An antibody Fv against a DUF1737 domain-containing protein

An arginine on a helix of the DUF1737 domain-containing protein from Histidinibacterium aquaticum faces both acidic and basic side chains of the starting antibody. Beside this charged helix, a strand presents a phenylalanine to the light chain. All structures here are computed, and the effect of each substitution is inferred from a model rather than measured.

Target: MRETPMSRIAEYKVLRTFYASNNTDGQHDRLSKQVNDYIDAGWQPFGALSLAVAGDVVVVTQPIVRYEP

Starting Fv: VH: QVQLQQSGPGLVKPSQTLSLTCGISGDSVTNTDLFWNWLRQSPSRGLEWLGRTDYYVRWLNDYAVSMKSRITINPDTSRNQFSLQLNSVTPEDTAVYYCARAPRKRGHSGDSAIDVWGRGTLVTVSS VL: QSVLTQPPSASGTPGQRVTISCSGSSSNIGEFDVNWYQQVPGKPPKLLIYYDDKRPSGVSDRFSGSKSGTSASLAISGLQSEDEADYYCEAWDEFFLQAVFGGGTKLTVL

This is the structural model for those sequences.
Amino acid sequence: MRETPMSRIAEYKVLRTFYASNNTDGQHDRLSKQVNDYIDAGWQPFGALSLAVAGDVVVVTQPIVRYEP
Amino acid sequence: QVQLQQSGPGLVKPSQTLSLTCGISGDSVTNTDLFWNWLRQSPSRGLEWLGRTDYYVRWLNDYAVSMKSRITINPDTSRNQFSLQLNSVTPEDTAVYYCARAPRKRGHSGDSAIDVWGRGTLVTVSS
Amino acid sequence: QSVLTQPPSASGTPGQRVTISCSGSSSNIGEFDVNWYQQVPGKPPKLLIYYDDKRPSGVSDRFSGSKSGTSASLAISGLQSEDEADYYCEAWDEFFLQAVFGGGTKLTVL
């Protein structure tokens, strides 16, 4: 159970990827790699990813944050 | 030192399949930090990106819109190579073809810059 | 027609500063980094500037890149005869989901 005050967010970034709406298999793996690269650099995912479809293109976004020490 | 060694025929008849192979030394086709690209260059169209393959968890491909119906790029992990097949060629497919390595940009899923180029292979499509 | 627009030619005299423009759109240069390649006749292209303004090891600091909005620029200061080459800009495009190139600029050193 979390019972301590939340840490302050020092930085906020939105990662994203684009792919064709008719070619979706495995496309999230590229976004996963980018998120993992930032985790290695001290960031964390913040909330759920979001998905939008604009015609033939899918845009997926994942907010990430870095907290103050 | 990373080097790319291209091979394949320099003459292909119209309606046939153009087939090229790029051998990799000094790196691995399964390196998860890299994209493996094919490009071509002709006087009439300049430098064109054809497509790429990359590995993270699984293999993915991206192909140029103009090529999607005719192109296949395949890795060959046992030989440390990747290949280009372009079906149903016409004289407009005559060009110098390049394979190329491009590191992923850290923190971006599709951005990259080509840092190693093959020497190029002239492919002429003619009867 | 190339997706990115470059002037077909540029020229300068030794010692001058020359710029080469690259014009794109919000779906490519406006969203993604620009790379520049130098191609000496008879050779493959060589990476000259990556991620808008960064130089690979071995590339002279006479070369610099910049970007504003949907346009990018390559600057060459202290022009030398060896800079005579073709120059290409490149970026990813989110609409086409592919890399797109400029038509190239032939630089002549007078």
């Amino acid at each position: 159970m979390r019972e301590t005050p939340m840490s302050r967010i020092a930085e906020y970034k939105v990662l994203r990827t684009f792919y064709a709406s008719n070619n979706t298999d495995g496309q999230h793996d590229r976004l996963s790699k980018q998120v993992n690269d930032y985790i290695d650099a001290g960031w964390q995912p913040f909330g759920a990813l979001s998905l939008a479809v604009a015609g033939d293109v899918v845009v997926v976004t994942q907010p990430i944050v870095r907290y103050e020490p | 030192q990373v080097q790319l060694q291209q091979s394949g025929p320099g003459l292909v008849k119209p309606s046939q399949t153009l087939s090229l192979t790029c051998g990799i030394s000094g790196d691995s086709v399964t390196n998860t930090d890299l994209f493996w690209n094919w490009l071509r260059q002709s006087p009439s169209r300049g430098l064109e990106w054809l497509g790429r393959t990359d590995y993270y968890v699984r293999w993915l491909n991206d192909y140029a819109v103009s090529m999607k119906s005719r192109i296949t790029i395949n890795p060959d992990t046992s030989r440390n190579q990747f290949s280009l097949q372009l079906n149903s060629v016409t004289p407009e497919d005559t060009a110098v073809y390049y394979c190329a390595r491009a590191p992923r940009k850290r923190g971006h899923s599709g951005d990259s810059a080509i840092d190693v180029w093959g020497r190029g292979t002239l492919v002429t499509v003619s009867s | 027609q190339s997706v990115l627009t470059q002037p077909p030619s540029a020229s300068g005299t030794p010692g001058q500063r020359v710029t080469i423009s690259c014009s794109g759109s919000s779906s490519n240069i406006g969203e993604f980094d620009v790379n520049w390649y130098q191609q000496v006749p008879g050779k493959p292209p060589k990476l000259l500037i990556y991620y808008d303004d960064k130089r690979p090891s071995g590339v002279s600091d006479r070369f610099s890149g910049s970007k504003s909005g949907t346009s990018a620029s390559l600057a060459i200061s202290g022009l030398q005869s060896e800079d005579e080459a073709d120059y290409y800009c490149e970026a990813w495009d989110e609409f086409f989901l592919q890399a797109v190139f400029g038509g190239g600029t032939k630089l002549t050193v007078l």

HC and LC mark the antibody's heavy and light chains, each numbered sequentially; residues without either label belong to the target.

The first variant changes HC asparagine 61 to arginine and LC glutamate 94 to valine. The asparagine grazes Arg30, and the glutamate lies against Phe18. Predicted affinity rises, and this becomes the current lead. HC Arg61 makes only glancing contact, LC Val94 still meets Phe18, and HC Arg58 gains a salt bridge to Asp25. Valine plausibly suits an aromatic neighbor better than a carboxylate does, though either substitution could be responsible.

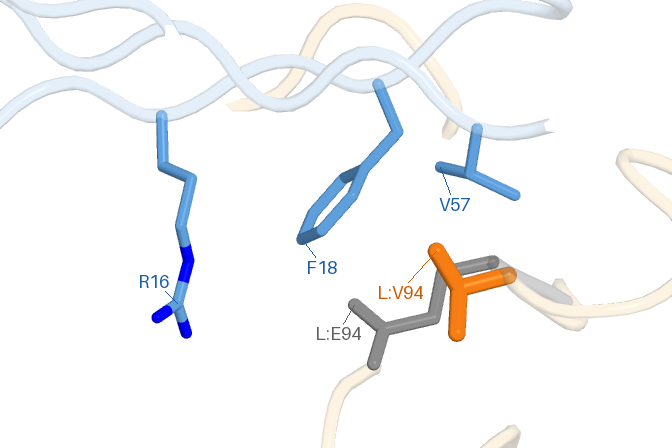
LC glutamate 94 to valine near Arg16, Phe18 and Val57, with the old side chain gray, the new one orange and target residues blue. Dashes in these pictures mark polar contacts in a single prediction; the text counts only contacts that most of the models share.

HC leucine 60 to glutamate is paired with LC phenylalanine 32 to tyrosine. The leucine rests on Gly26 and Arg30, the phenylalanine on Phe18. The variant is predicted to bind far worse. Both new residues keep the same partners, so contacts alone do not explain the loss. A carboxylate near Asp25, or a hydroxyl beside Phe18, may be costly.

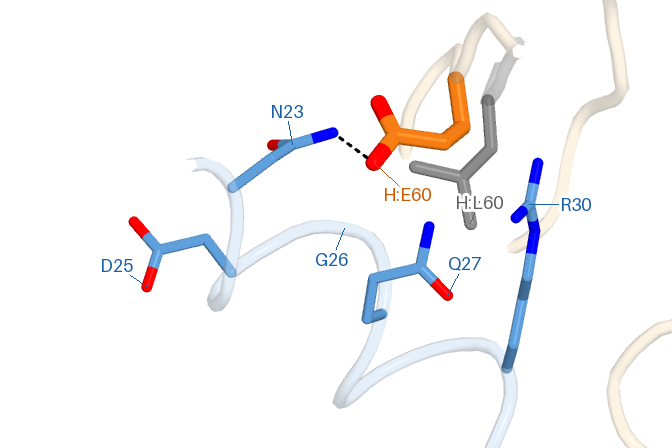
HC leucine 60 to glutamate, with Asp25, Gly26, Gln27 and Arg30.

Another variant takes HC threonine 32 to serine and HC arginine 104 to asparagine. Both old residues touch Lys33, the threonine also through a backbone hydrogen bond, and the arginine sits near the like charges of Arg30 and Lys33. Predicted binding is essentially unchanged, and the lead stands. Both replacements bond to Lys33 through their backbones but no longer pack against it. Relief of repulsion may offset the lost packing.

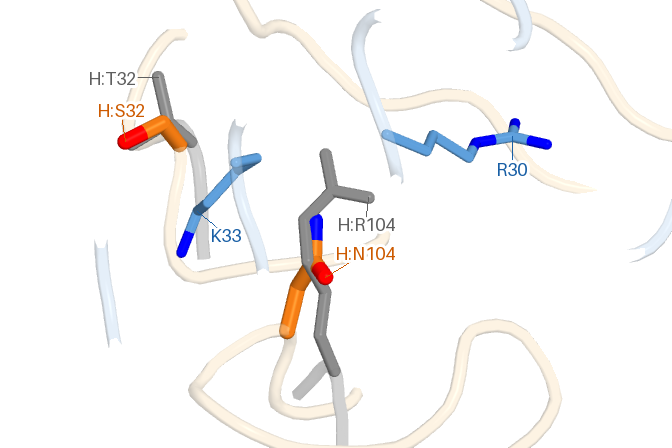
HC arginine 104 to asparagine and HC threonine 32 to serine, with Arg30 and Lys33.

In CDR-H2, HC valine 57 to glycine accompanies HC arginine 58 to glycine. The valine leans on Asp29, while the arginine covers Gly26 and forms salt bridges with Asp25 and Asp29. By the model, this variant is less likely to bind. The glycines merely brush Asp29, probably leaving this acidic patch without a countercharge and loosening the loop.

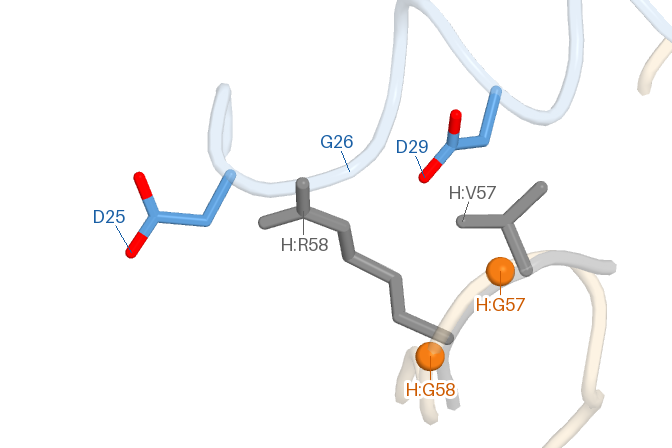
HC arginine 58 to glycine and HC valine 57 to glycine, with Asp25, Gly26 and Asp29.

LC leucine 97 to arginine alters a CDR-L3 residue lying across Phe18, Tyr19 and Ala20. The substitution is computed to be unfavorable. Arginine retains Ala20 but loses the aromatic residues, suggesting that this surface prefers a nonpolar partner.

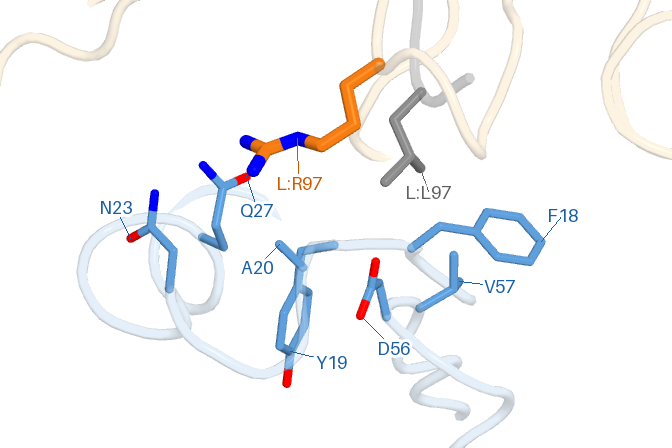
LC leucine 97 to arginine, with Phe18, Tyr19, Ala20 and nearby residues.

HC arginine 104 to phenylalanine comes with HC serine 109 to proline. The arginine lies along Lys33; the serine hydrogen-bonds to Thr17 and touches Arg30. Predicted affinity falls. The phenylalanine keeps contact with Lys33, and the proline meets Arg16, Thr17 and Gln34 but lacks the hydrogen bond. That loss, or a stiffened CDR-H3, may contribute.

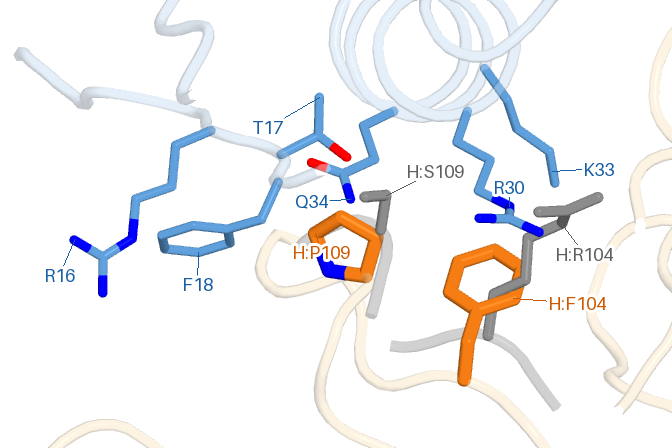
HC serine 109 to proline and HC arginine 104 to phenylalanine, with Thr17, Arg30, Lys33 and Gln34.

Also in CDR-H3, HC glycine 107 to tyrosine is combined with HC glycine 110 to leucine. The former skims Leu15, Arg16, Gln34 and Tyr38, and the latter has no consistent partner. Predicted binding is improved, making this the current lead. HC Tyr107 settles against Asp37, Tyr38 and Ala41, its backbone hydrogen-bonding to Gln34 and Asp37, while HC Leu110 reaches Phe18. Together they probably fill space that the glycines leave empty.

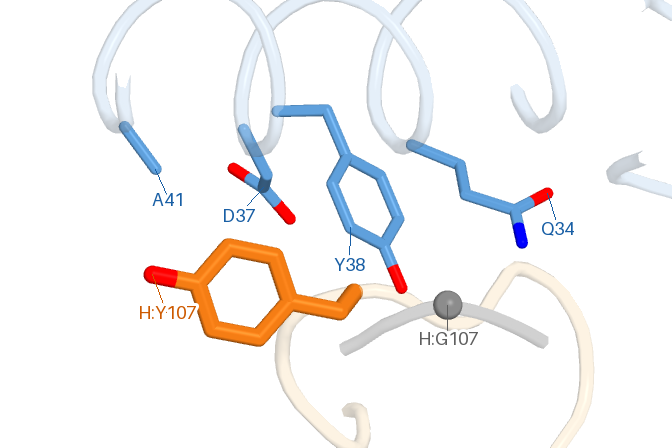
HC glycine 107 to tyrosine, with Gln34, Asp37, Tyr38 and Ala41, the old binder laid onto the new pose.

LC leucine 97 to methionine revisits the contact with Phe18, Tyr19 and Ala20. Predicted affinity holds about level, and the leucine stays. Methionine covers the same residues, consistent with a need for nonpolar bulk more than an exact shape.

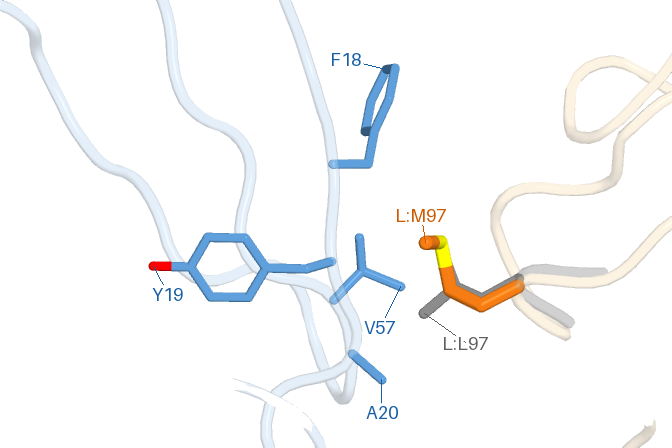
LC leucine 97 to methionine, with Phe18, Tyr19, Ala20 and Val57.

HC histidine 108 to glutamine replaces a residue that only grazes Gln34. The model finds little difference, so the histidine remains. Glutamine makes equally faint contact, suggesting that this side chain contributes little.

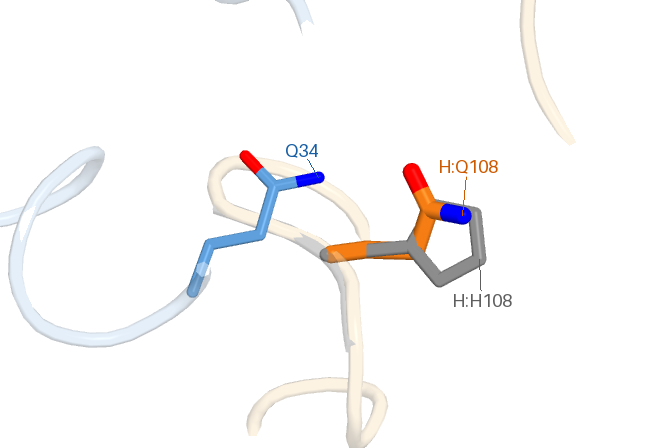
HC histidine 108 to glutamine, with Gln34.

HC tyrosine 107 to phenylalanine joins HC leucine 110 to phenylalanine. The tyrosine rests on Asp37, Tyr38 and Ala41, the leucine on Phe18. This variant is predicted to bind worse. Those contacts survive, and HC Phe110 adds Thr17, so the cause is unclear. The missing hydroxyl or a crowded fit beside the strand could matter.

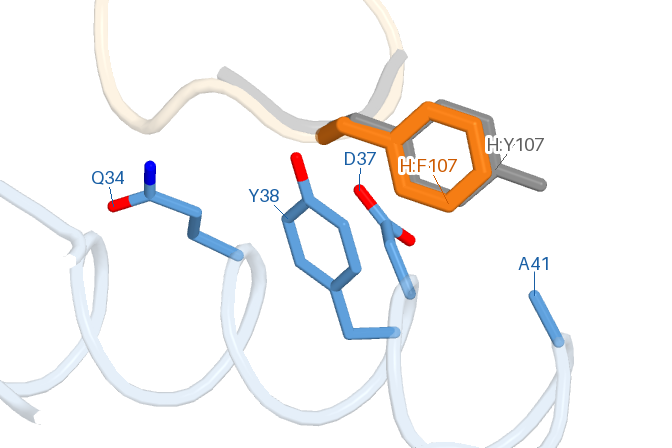
HC tyrosine 107 to phenylalanine, with Gln34, Asp37, Tyr38 and Ala41.

HC arginine 52 to glutamate is tried with HC tyrosine 56 to leucine. The arginine sits close to the like-charged Arg30; the tyrosine spans Asp29, Ser32 and Lys33 and hydrogen-bonds to Asn36. The variant is far less likely to bind, by the model, which cannot place it reliably. Losing the tyrosine's grip may be the cause, but so may a charge reversal near HC Asp54.

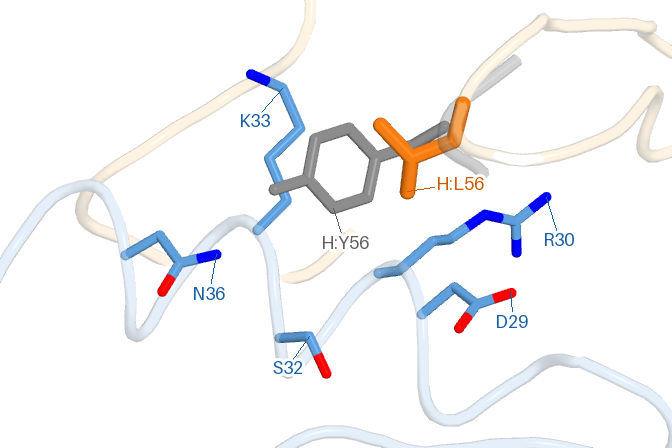
HC tyrosine 56 to leucine, laid onto the earlier design's pose, with Asp29, Ser32, Lys33 and Asn36.

HC arginine 104 to phenylalanine recurs, now with HC tyrosine 107 to glycine. The arginine contacts Lys33, and the tyrosine covers Asp37, Tyr38 and Ala41. Predicted binding is reduced. The phenylalanine hardly reaches Lys33, and the glycine keeps the backbone hydrogen bonds but none of the packing. The ring at HC 107 probably matters, although HC Phe104 may share the blame.

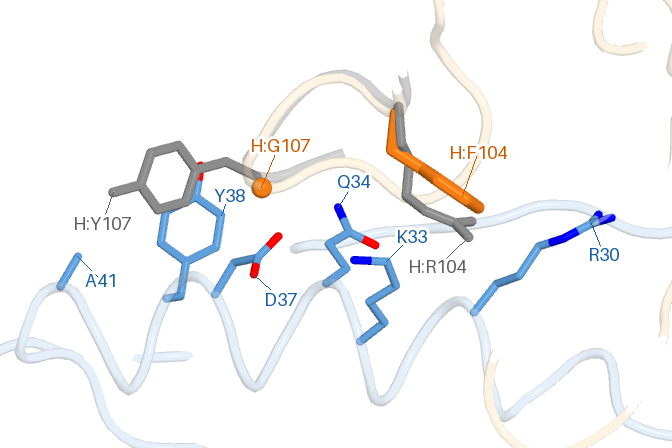
HC tyrosine 107 to glycine and HC arginine 104 to phenylalanine, with Lys33, Asp37, Tyr38 and Ala41.

HC leucine 60 to threonine concerns the residue resting on Gly26 and Arg30. The substitution is computed to be favorable and enters the current lead. Threonine keeps those contacts, adds Gln27 and hydrogen-bonds to the Gly26 backbone, while HC Asp62 gains a hydrogen bond to Gln27. A small, uncharged hydroxyl side chain seems to suit the start of the helix better than leucine or glutamate.

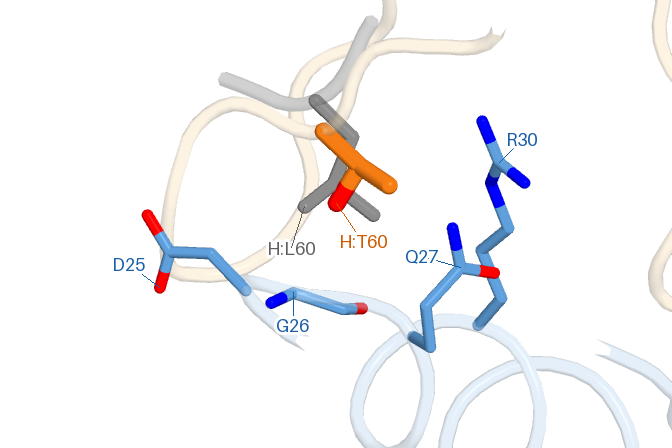
HC leucine 60 to threonine, with Asp25, Gly26, Gln27 and Arg30.

HC tyrosine 56 to phenylalanine is coupled with HC leucine 110 to lysine. The tyrosine lies on the helix, bonded to Asn36, and the leucine touches Phe18. Predicted affinity falls sharply, and no dependable pose emerges. Phenylalanine lacks the hydroxyl for that bond, and lysine would bring charge to a nonpolar contact; either could be responsible.

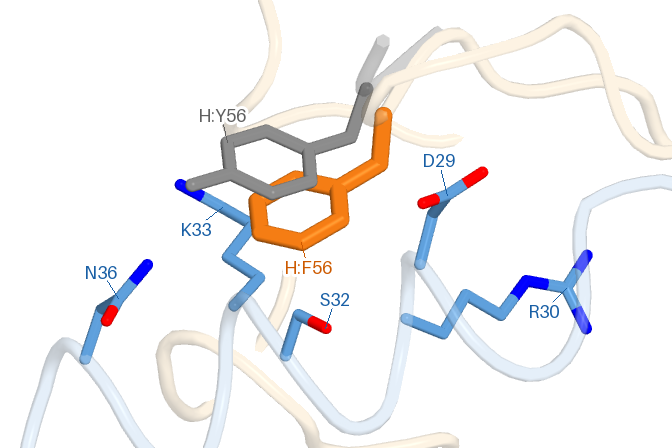
HC tyrosine 56 to phenylalanine, laid onto the earlier design's pose, with Asp29, Ser32, Lys33 and Asn36.

HC arginine 58 to glycine and HC serine 109 to proline are tried together. The arginine pairs with Asp25 and Asp29, and the serine bonds to Thr17. Predicted binding is greatly reduced. The glycine loses steady contact, the proline touches Arg30 and Gln34 without the Thr17 bond, and HC Tyr56 slips off Asp29 and Ser32. Removing polar anchors from both loops probably unsettles the interface.

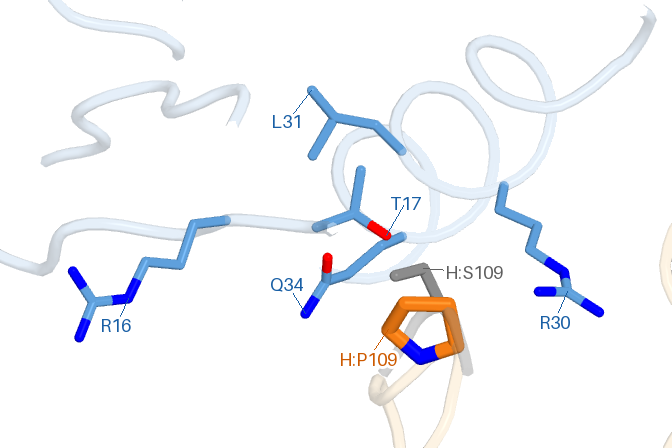
HC serine 109 to proline, with Arg16, Thr17, Arg30 and Gln34.

The best design carries HC Thr60, HC Arg61, HC Tyr107, HC Leu110 and LC Val94. It is predicted to bind far better than the starting Fv, with a confidently modelled interface.

Final Fv: VH: QVQLQQSGPGLVKPSQTLSLTCGISGDSVTNTDLFWNWLRQSPSRGLEWLGRTDYYVRWTRDYAVSMKSRITINPDTSRNQFSLQLNSVTPEDTAVYYCARAPRKRYHSLDSAIDVWGRGTLVTVSS VL: QSVLTQPPSASGTPGQRVTISCSGSSSNIGEFDVNWYQQVPGKPPKLLIYYDDKRPSGVSDRFSGSKSGTSASLAISGLQSEDEADYYCEAWDVFFLQAVFGGGTKLTVL

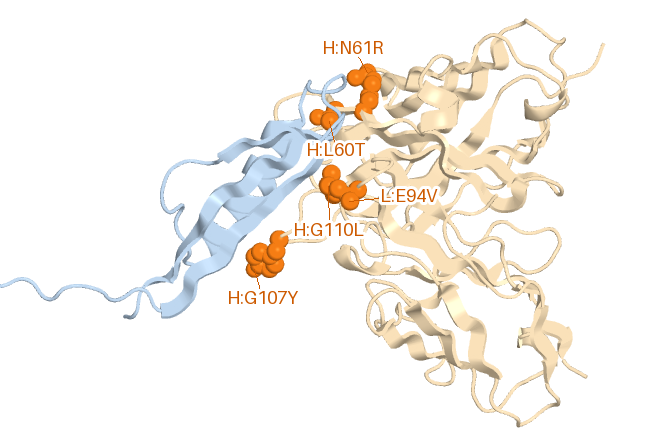
The final complex, with the target pale blue, the binder pale orange and side chains that differ from the start as orange spheres.

The predictions favor nonpolar cover for Phe18 and its strand: leucine or methionine at LC 97, supported by LC Phe32, LC Val94 and HC Leu110. On the helix they favor threonine at HC 60, arginine at HC 58 facing Asp25 and Asp29, and tyrosines at HC 56 and HC 107, with HC Ser109 bonding to Thr17 nearby. Salt bridges from HC Asp54 and HC Asp62 to Arg30, and from HC Asp33 to Lys33, appear in the final model but are untested. The predictions argue against arginine at LC 97. On evidence from paired substitutions only, they also discourage glutamate at HC 60, glycine at HC 58, phenylalanine at HC 104, proline at HC 109, lysine at HC 110 and replacing either of those tyrosines.